# Reading an antibody interface on mycothiol acetyltransferase

The binder, an antibody Fv, covers a patch of mycothiol acetyltransferase from Alphaproteobacteria where glutamate-bearing helices and their adjoining loops meet a stretch of mostly nonpolar side chains. All structures and binding outcomes here come from computation, and none has been measured.

Target sequence: MSAALHLARPEDIERLLGLVAAFHKEEGLESTDEARYAALIPLLEGIPHGCIYLIGPARAPLGYVIVTFGWSVEFGGMDGFVDEIYIRPAVRGRGIATEVLIQLPKALATAGLTALHLEVERENETAQRLYTRTGFRPRERYMLMSKTL

Starting design: VH: DVQLQESGPSLVKPSQTLSLTCSVTGDSIAFAYWSWIRKFPGNRLEYMGYVNPFGDADYNPSLKSRISITRDTSKNQYYLDLNSVTTEDTATYYCANYVFDYWGQGTLVTVSA VL: DIVLTQSPATLSVTPGNSVSLSCRASQSVKYFLHWYQQKSHESPRLLIKYSDTRMSGIPSRFRGRGRGTRFRLSINSVETEDFGMYFCQQLGSDPWTFGGGTKLEIK

Folding the sequences together gives this model.
């Protein structure tokens, strides 16, 4: 099964909302359809803070990945952060996530991004092994800290 | 405040390539989508295509064999090339962002022998 | 391609009266339909996105409605600044297409 990546378009919002709702439920994240729509539609409309890829067939996507853009002095330019990545449960275990994590960094590098970051739960050893074998390395001296503004 | 301005020739001969430039001020084009639309005599609008934040383009299938949309982020400009034009390509050409909430002023291009 | 048919082609109205402009799609576009205004010698201006969502700065006298294949733009109490061309545009299917326009003119 091919894990083709397609930049999502505004008309993909309904398919995307279904996938994002499923992911948030699986992760125990509380979000409403209204909040998800409000967060997603600007990215689909091309706001320069990130992009969304659909995975697999455009009309029947197998999942999605959301990348946000930033700037890193350490890595020498524009970088990206994998905000969300999701594969439908029915098609897991077929190498789709591995293929995405190989293809996506190549596409982003071609576009000039210098690094791609993500966060993963310490207890999610399966995801950590996947990220490691696709080239991600933990930055063990650091942790993420946040302040709500 | 983002502003878009089309420039290029107002007259092109049949079989030649129509080439237009959109100059963008007030924001960088680097991380956004940028489109071309044209308006024919008689008020028919046609979406032509766009260039994405990565420099790749997607085109209206009706134009696919003749159209190229490219960009130069160092000049903050993006471009339209339409090959093998005929008199039916006579139109006012607009640049716009992806969801068409910012438009250029438009430039009339006449294709005539 | 999805064909959008706008009617009437021309609509004459006295300022202060209300009008309704029609856009009919050849296939369902769900709610993925935008409305634009274009005045003489100006570029198009996005008024309503996704059938019914007014853009910031658009007066409340503009109201969009519809879903599927039938859409309307209402203008209550038309003002002199409202005269011009109105276009609908669908983004429910590739390629994105526009309607032929309705000219709103003074009676």
């Amino acid at each position: 099964m091919s894990a083709a990546l397609h930049l999502a378009r505004p008309e993909d919002i309904e398919r995307l909302l279904g996938l994002v709702a499923a992911f948030h439920k699986e992760e125990g994240l509380e979000s409403t359809d209204e909040a998800r729509y409000a967060a997603l539609i600007p990215l689909l409309e091309g706001i320069p803070h990130g992009c969304i890829y659909l995975i697999g067939p455009a009309r029947a996507p197998l999942g999605y990945v959301i990348v946000t853009f930033g700037w890193s002095v350490e890595f020498g330019g524009m970088d990206g952060f994998v905000d969300e990545i999701y594969i439908r449960p029915a098609v897991r275990g077929r190498g789709i996530a591995t293929e995405v994590l190989i293809q996506l960094p190549k596409a982003l590098a071609t576009a000039g991004l210098t690094a791609l970051h993500l966060e993963v739960e310490r207890e999610n050893e399966t995801a950590q092994r996947l990220y490691t074998r696709t080239g991600f390395r933990p930055r063990e001296r650091y942790m993420l800290m946040s302040k709500t503004l | 405040d983002v502003q878009l301005q089309e420039s290029g020739p107002s007259l092109v001969k049949p079989s030649q390539t129509l080439s237009l430039t959109c100059s963008v001020t007030g924001d960088s084009i680097a991380f956004a989508y940028w489109s071309w639309i044209r308006k024919f005599p008689g008020n028919r609008l046609e979406y032509m295509g766009y260039v994405n934040p990565f420099g790749d383009a997607d085109y209206n299938p009706s134009l696919k064999s003749r159209i190229s949309i490219t960009r130069d982020t160092s000049k903050n400009q993006y471009y339209l090339d339409l090959n093998s034009v005929t008199t039916e390509d006579t139109a006012t050409y607009y640049c716009a962002n992806y969801v068409f909430d910012y438009w250029g002023q438009g430039t009339l291009v006449t294709v005539s022998a | 391609d999805i064909v959008l048919t706008q009617s009437p082609a021309t609509l004459s109205v006295t300022p202060g009266n209300s009008v309704s402009l029609s856009c009919r799609a050849s296939q369902s576009v769900k709610y993925f339909l935008h409305w634009y205004q274009q005045k003489s010698h100006e570029s198009p201006r996005l008024l309503i996105k996704y059938s019914d969502t007014r853009m910031s700065g658009i007066p409340s006298r503009f109201r969009g409605r519809g879903r599927g294949t039938r859409f309307r733009l209402s203008i209550n109490s038309v003002e002199t600044e409202d005269f011009g061309m109105y276009f609908c545009q669908q983004l429910g299917s590739d390629p994105w297409t526009f309607g032929g326009g309705t000219k709103l003119e003074i009676k």

Numbering runs sequentially along each chain. Binder residues are labelled VH or VL, and residues without a chain label belong to the target. Each variant is compared with the parent sequence, the best design up to that point.

## 1. VH Y33R

In the VH Y33R variant, predicted recognition of the target is better. The original CDR-H1 tyrosine rests against G46. Arginine keeps that contact, reaches L7 and hydrogen-bonds to the backbone of A8, while VH F31 picks up L113 and VL Y50 picks up P10. A long side chain tipped with hydrogen-bond donors probably suits the exposed backbone of these target loops. The substitution is carried forward.

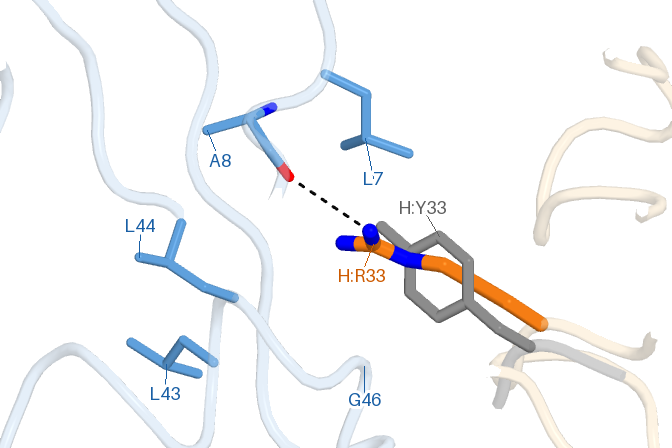
VH Y33R beside target L7, A8, L43, L44 and G46, with the old side chain gray, the new one orange and target residues blue. Dashes in these pictures mark polar contacts in a single prediction; the description keeps to bonds found in a majority of the models.

## 2. VL L91Q

Introduced into the parent sequence, VL L91Q leaves predicted binding about the same. Leucine and glutamine both lie against P10 at this CDR-L3 position, and the amide finds no new hydrogen bond. Nearby, VL D94 now sits close to the similarly charged E11. The parent sequence stays as it is.

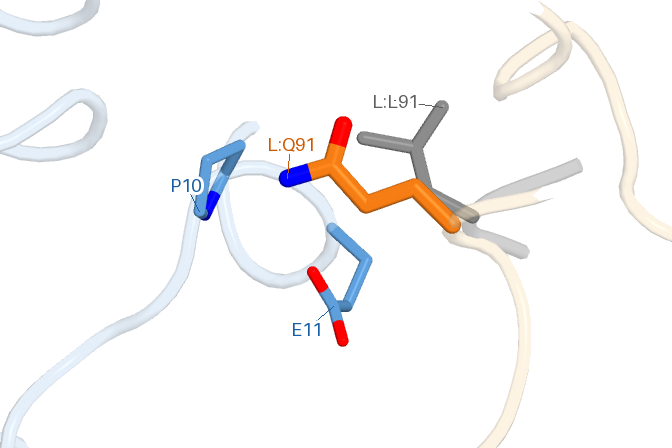
VL L91Q with target P10 and E11.

## 3. VH F31L and VL L91G/D94S

With VH F31L and VL L91G/D94S, modelled target engagement improves. VH L31 keeps the phenylalanine's nonpolar contacts with P48, F69 and M78 but gives up L113, and VH P53 gains A111.

The light chain mostly lets go. VL G91 leaves P10 and only grazes E11, and VL S94 cannot keep the aspartate's salt bridge to R9. VL Y31 also loses packing on E14, VL Y50 loses P10, and VL W96 loses its hydrogen bond to E11. These losses do not explain the gain, although removing an acid near E11 may help. All three substitutions are kept, and none can be credited separately.

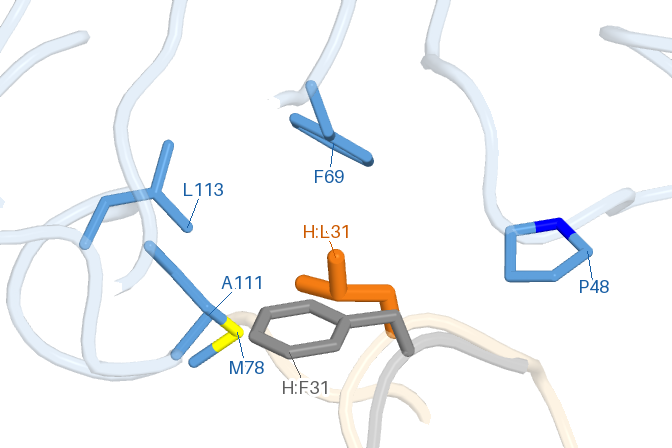
VH F31L with target P48, F69, M78, A111 and L113.

## 4. VH D58Y

The prediction for VH D58Y is greatly impaired binding. In the parent sequence, this CDR-H2 aspartate forms a salt bridge with R9, which a neutral tyrosine cannot reproduce. The variant has no reliable docked structure, so we can only infer that the lost charge or added bulk matters among these particular neighbours. VH D58 stays.

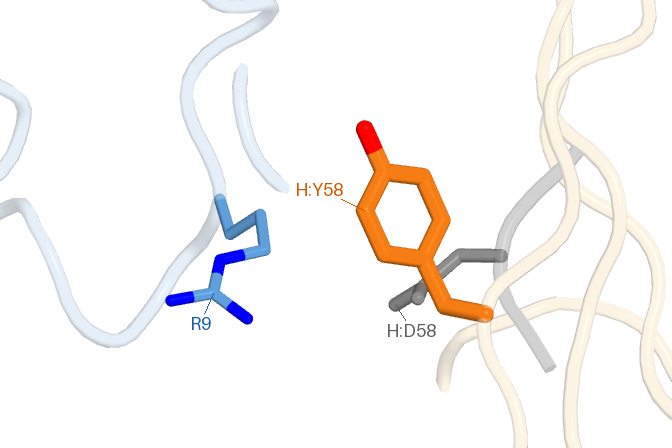
VH D58Y with target R9.

## 5. VL S94R

Swap in VL S94R and the Fv is expected to be a much weaker binder. The serine only brushes R9, and with arginine the complex cannot be placed with confidence. A bulky positive side chain beside a target arginine could cause repulsion or crowding. The serine is retained.

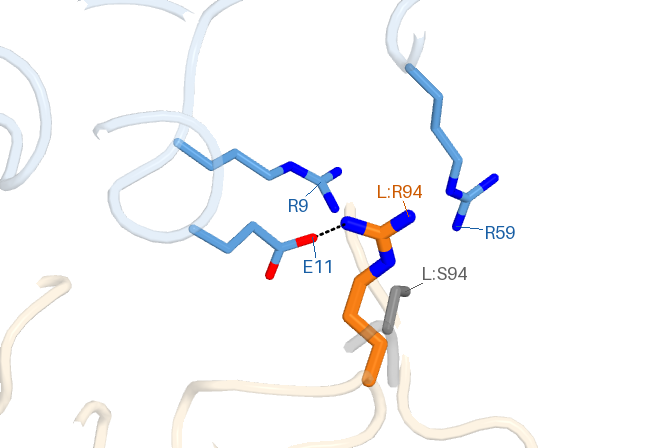
VL S94R with target R9, E11 and R59.

## 6. VH R33K and VL F32Q

The computed effect of VH R33K with VL F32Q is strongly negative. No dependable binding arrangement emerges. Lysine keeps the charge of VH R33 but lacks the flat, branched tip that bonds to the A8 backbone. Glutamine removes the CDR-L1 ring that covers E11 and I13. Either loss could be responsible, and neither substitution is kept.

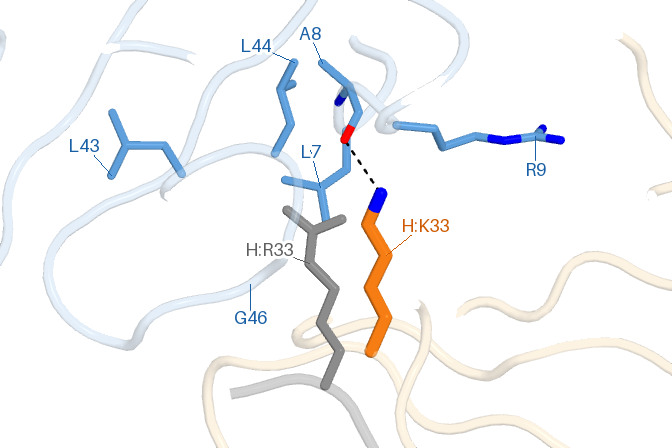
VH R33K with target L7, A8, R9, L43, L44 and G46.

## 7. VH N52V and VL G91S/G92W

In the variant combining VH N52V with VL G91S/G92W, predicted recognition is far poorer. VH V52 meets L7 as the asparagine does, VL S91 stays at the edge of E11, and VL W92 turns a glancing contact with E11 into packing. VH Y50 gains a hydrogen bond to R9 and VL F32 gains P10, while VH P53 loses A111.

These contacts do not account for the drop. Replacing two flexible glycines might strain CDR-L3, but the variant cannot establish that. It is set aside.

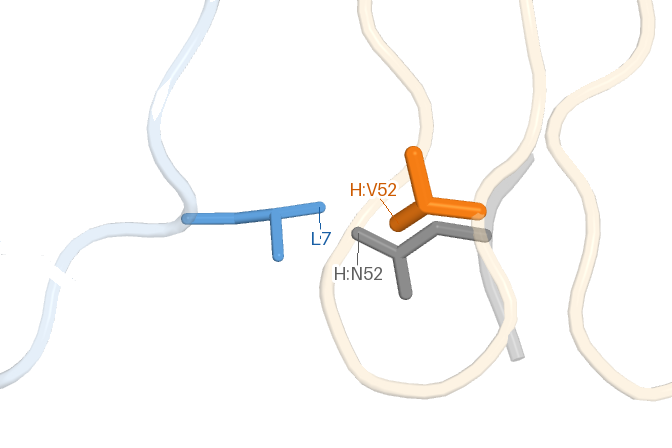
VH N52V with target L7.

## 8. VL F32S/S93Y/W96F

Placed in the parent sequence, VL F32S/S93Y/W96F sharply impairs predicted binding. The variant yields no trustworthy complex. In the parent sequence, VL S93 has no consistent target contact and VL W96 only skims E11, whereas VL F32 covers E11 and I13. Losing that ring is a plausible cause, as in variant 6, but it is not isolated in either case. The parent sequence is unchanged.

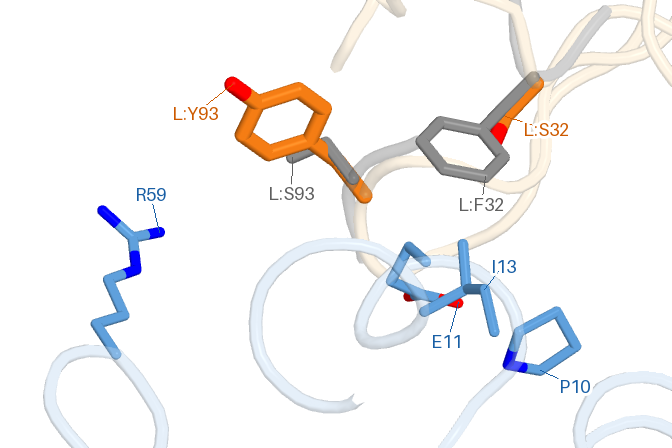
VL F32S/S93Y, overlaid on the parent sequence's bound structure, with target P10, E11, I13 and R59.

## 9. VH Y50W/N52A

With VH Y50W/N52A, modelled engagement improves over the parent sequence. The tyrosine has no lasting target contact, but the larger tryptophan reaches L7, while VH A52 largely withdraws from it. VH D56 also settles against L7, VH F54 trades L7 for L113, VH P53 loses A111, and VH R33 gains a hydrogen bond to the L43 backbone.

One reading is that the small alanine makes room for a broad ring to cover the target leucine. The two substitutions are tested only as a pair, and both enter the parent sequence.

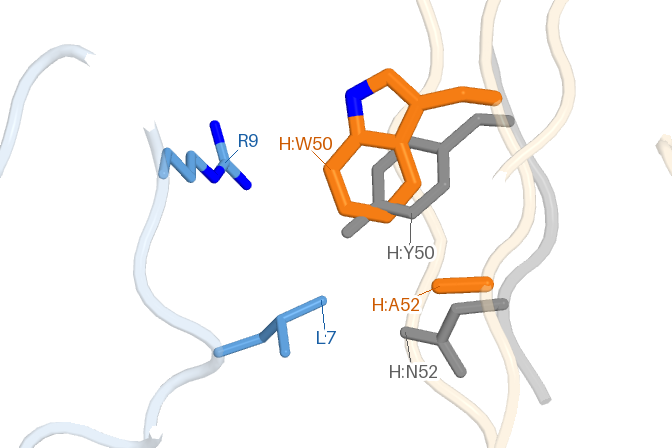
VH Y50W/N52A with target L7 and R9.

## 10. VH A30R/F100L and VL T53Q

The prediction for VH A30R/F100L with VL T53Q is essentially unaltered binding. None of the original residues contacts the target consistently. VH R30 now reaches M78, VL Q53 grazes Y37, and VH L100 remains out of contact. The added contacts seem too peripheral to matter, and the substitutions are not adopted.

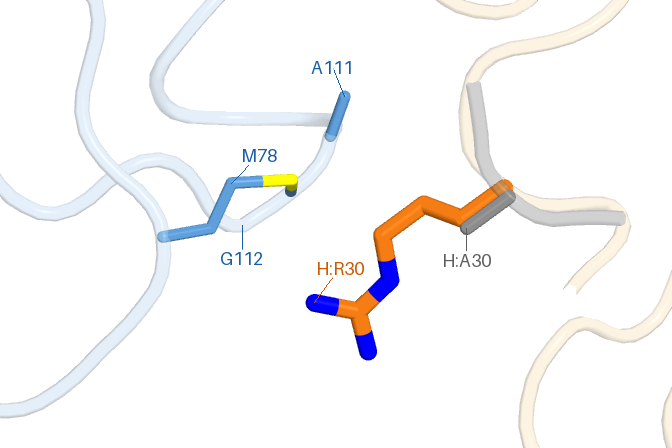
VH A30R with target M78, A111 and G112.

## 11. VH Y98V and VL G92N

Swap in VH Y98V and VL G92N, and the expected result is a far weaker binder. No convincing docked structure remains. The CDR-H3 tyrosine spans P10 and E45, a gap that valine is probably too short to bridge. However, VL G92, at the edge of E11, is also replaced in the poorly performing variant 7, so losing the glycine may contribute. Both original residues stay.

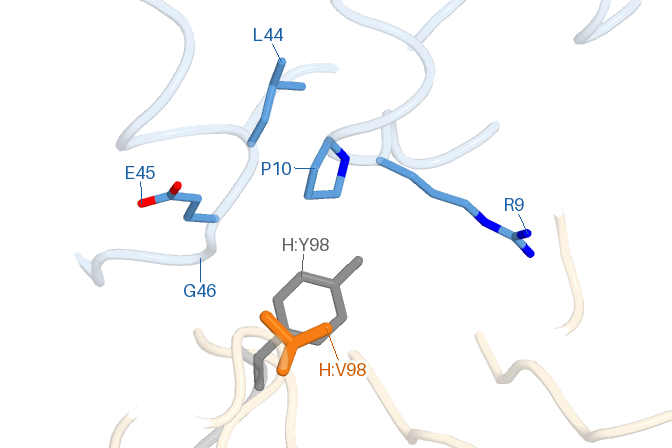
VH Y98V with target R9, P10, L44, E45 and G46.

## 12. VH A30R/F100L

The computed effect of VH A30R/F100L on binding is neutral. As in variant 10, VH R30 gains M78, and neither residue at VH position 100 engages the target steadily. The matching outcome suggests that VL T53Q contributes little there. The parent sequence is retained.

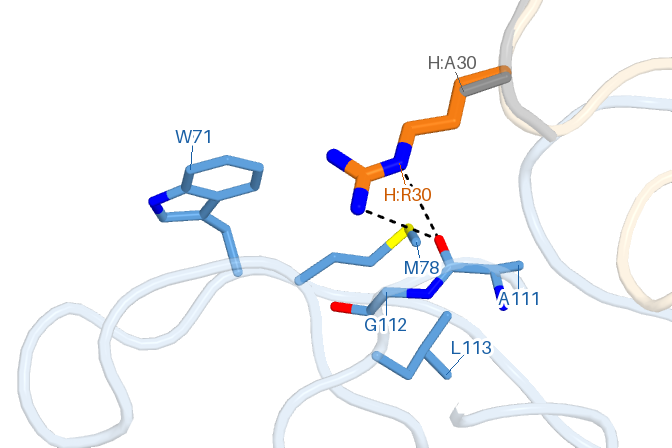
VH A30R with target W71, M78, A111, G112 and L113.

## 13. VH D58Y and VL P95T

In the variant pairing VH D58Y with VL P95T, predicted recognition is intact, at about the parent sequence's level. VH Y58 loses the salt bridge and makes only slight contact with R9. VL T95, like the proline, stays off the target, but the backbone of VL S94 now hydrogen-bonds to R9.

Compare variant 4, where VH D58Y is very costly. The new hydrogen bond may compensate, or the inherited VH Y50W/N52A may make the salt bridge less necessary. With no gain, neither substitution is kept.

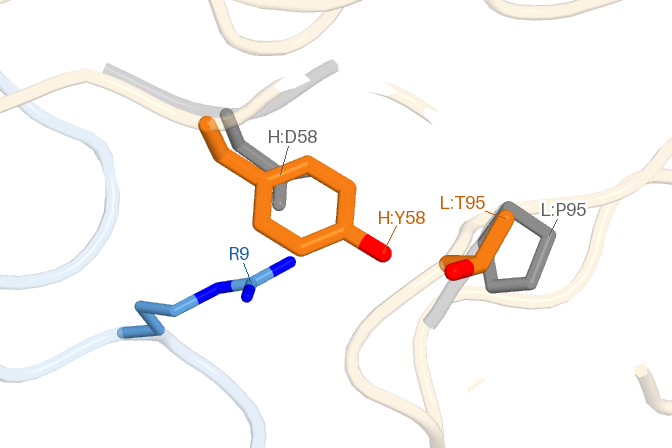
VH D58Y and VL P95T with target R9.

## 14. VH R33Y/A52N and VL G91L

Introduced together, VH R33Y/A52N and VL G91L severely impair predicted binding. The complex has no well-defined structure. Tyrosine cannot be expected to match the hydrogen bonds from VH R33 to the backbone of A8, L43 and L44. The other substitutions add bulk where small residues lightly contact L7 and E11, and VH N52 might crowd VH W50. All three restore starting residues, a reminder that a side chain's fit depends on its neighbours. The variant is discarded.

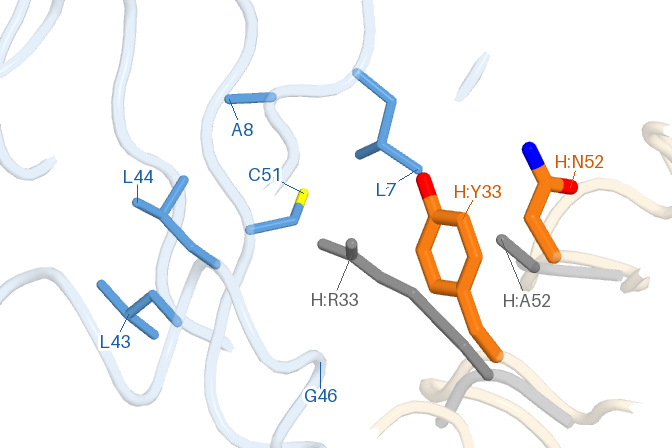
VH R33Y/A52N, overlaid on the parent sequence's bound structure, with target L7, A8, L43, L44, G46 and C51.

## What the predictions favor on this target

The best design is variant 9, carrying VH F31L/Y33R/Y50W/N52A and VL L91G/D94S. Its predicted binding is far better than that of the starting design, with moderate confidence in the modelled interface.

Final design: VH: DVQLQESGPSLVKPSQTLSLTCSVTGDSIALARWSWIRKFPGNRLEYMGWVAPFGDADYNPSLKSRISITRDTSKNQYYLDLNSVTTEDTATYYCANYVFDYWGQGTLVTVSA VL: DIVLTQSPATLSVTPGNSVSLSCRASQSVKYFLHWYQQKSHESPRLLIKYSDTRMSGIPSRFRGRGRGTRFRLSINSVETEDFGMYFCQQGGSSPWTFGGGTKLEIK

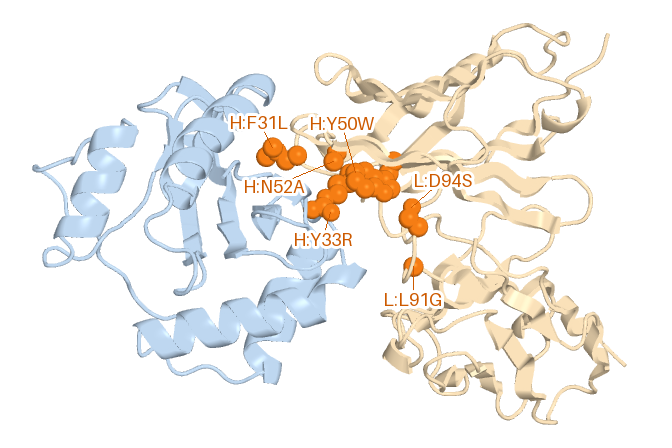
The final complex, with the target pale blue, the binder pale orange and side chains that differ from the start shown as orange spheres.

The clearest preference is for arginine at VH 33, donating hydrogen bonds to the target backbone. Around it, the predictions favor nonpolar cover: VH W50, paired with a small VH A52, over L7, and VH L31 against P48, F69 and M78. VH F54, never varied, sits among C51, F69, L108, A111 and L113.

On the helices, the best design keeps aromatic rings at VH Y98, over P10 and E45, and VL F32, over P10, E11 and I13. Its polar partners, also unvaried, include VL K49 and VL Y50 for E45, VL Y31 for E14, and VH D56 for Y53. VH D58 pairs with R9, though that salt bridge is dispensable in one setting.

The predictions favor small residues at VL 91, 92 and 94, and argue against arginine at VL 94, beside R9. Replacing VH R33, VH Y98, VL F32 or VL G92 looks risky, although that evidence comes from combined substitutions. Extra contacts at the rim, such as those from VH R30, bring no predicted benefit.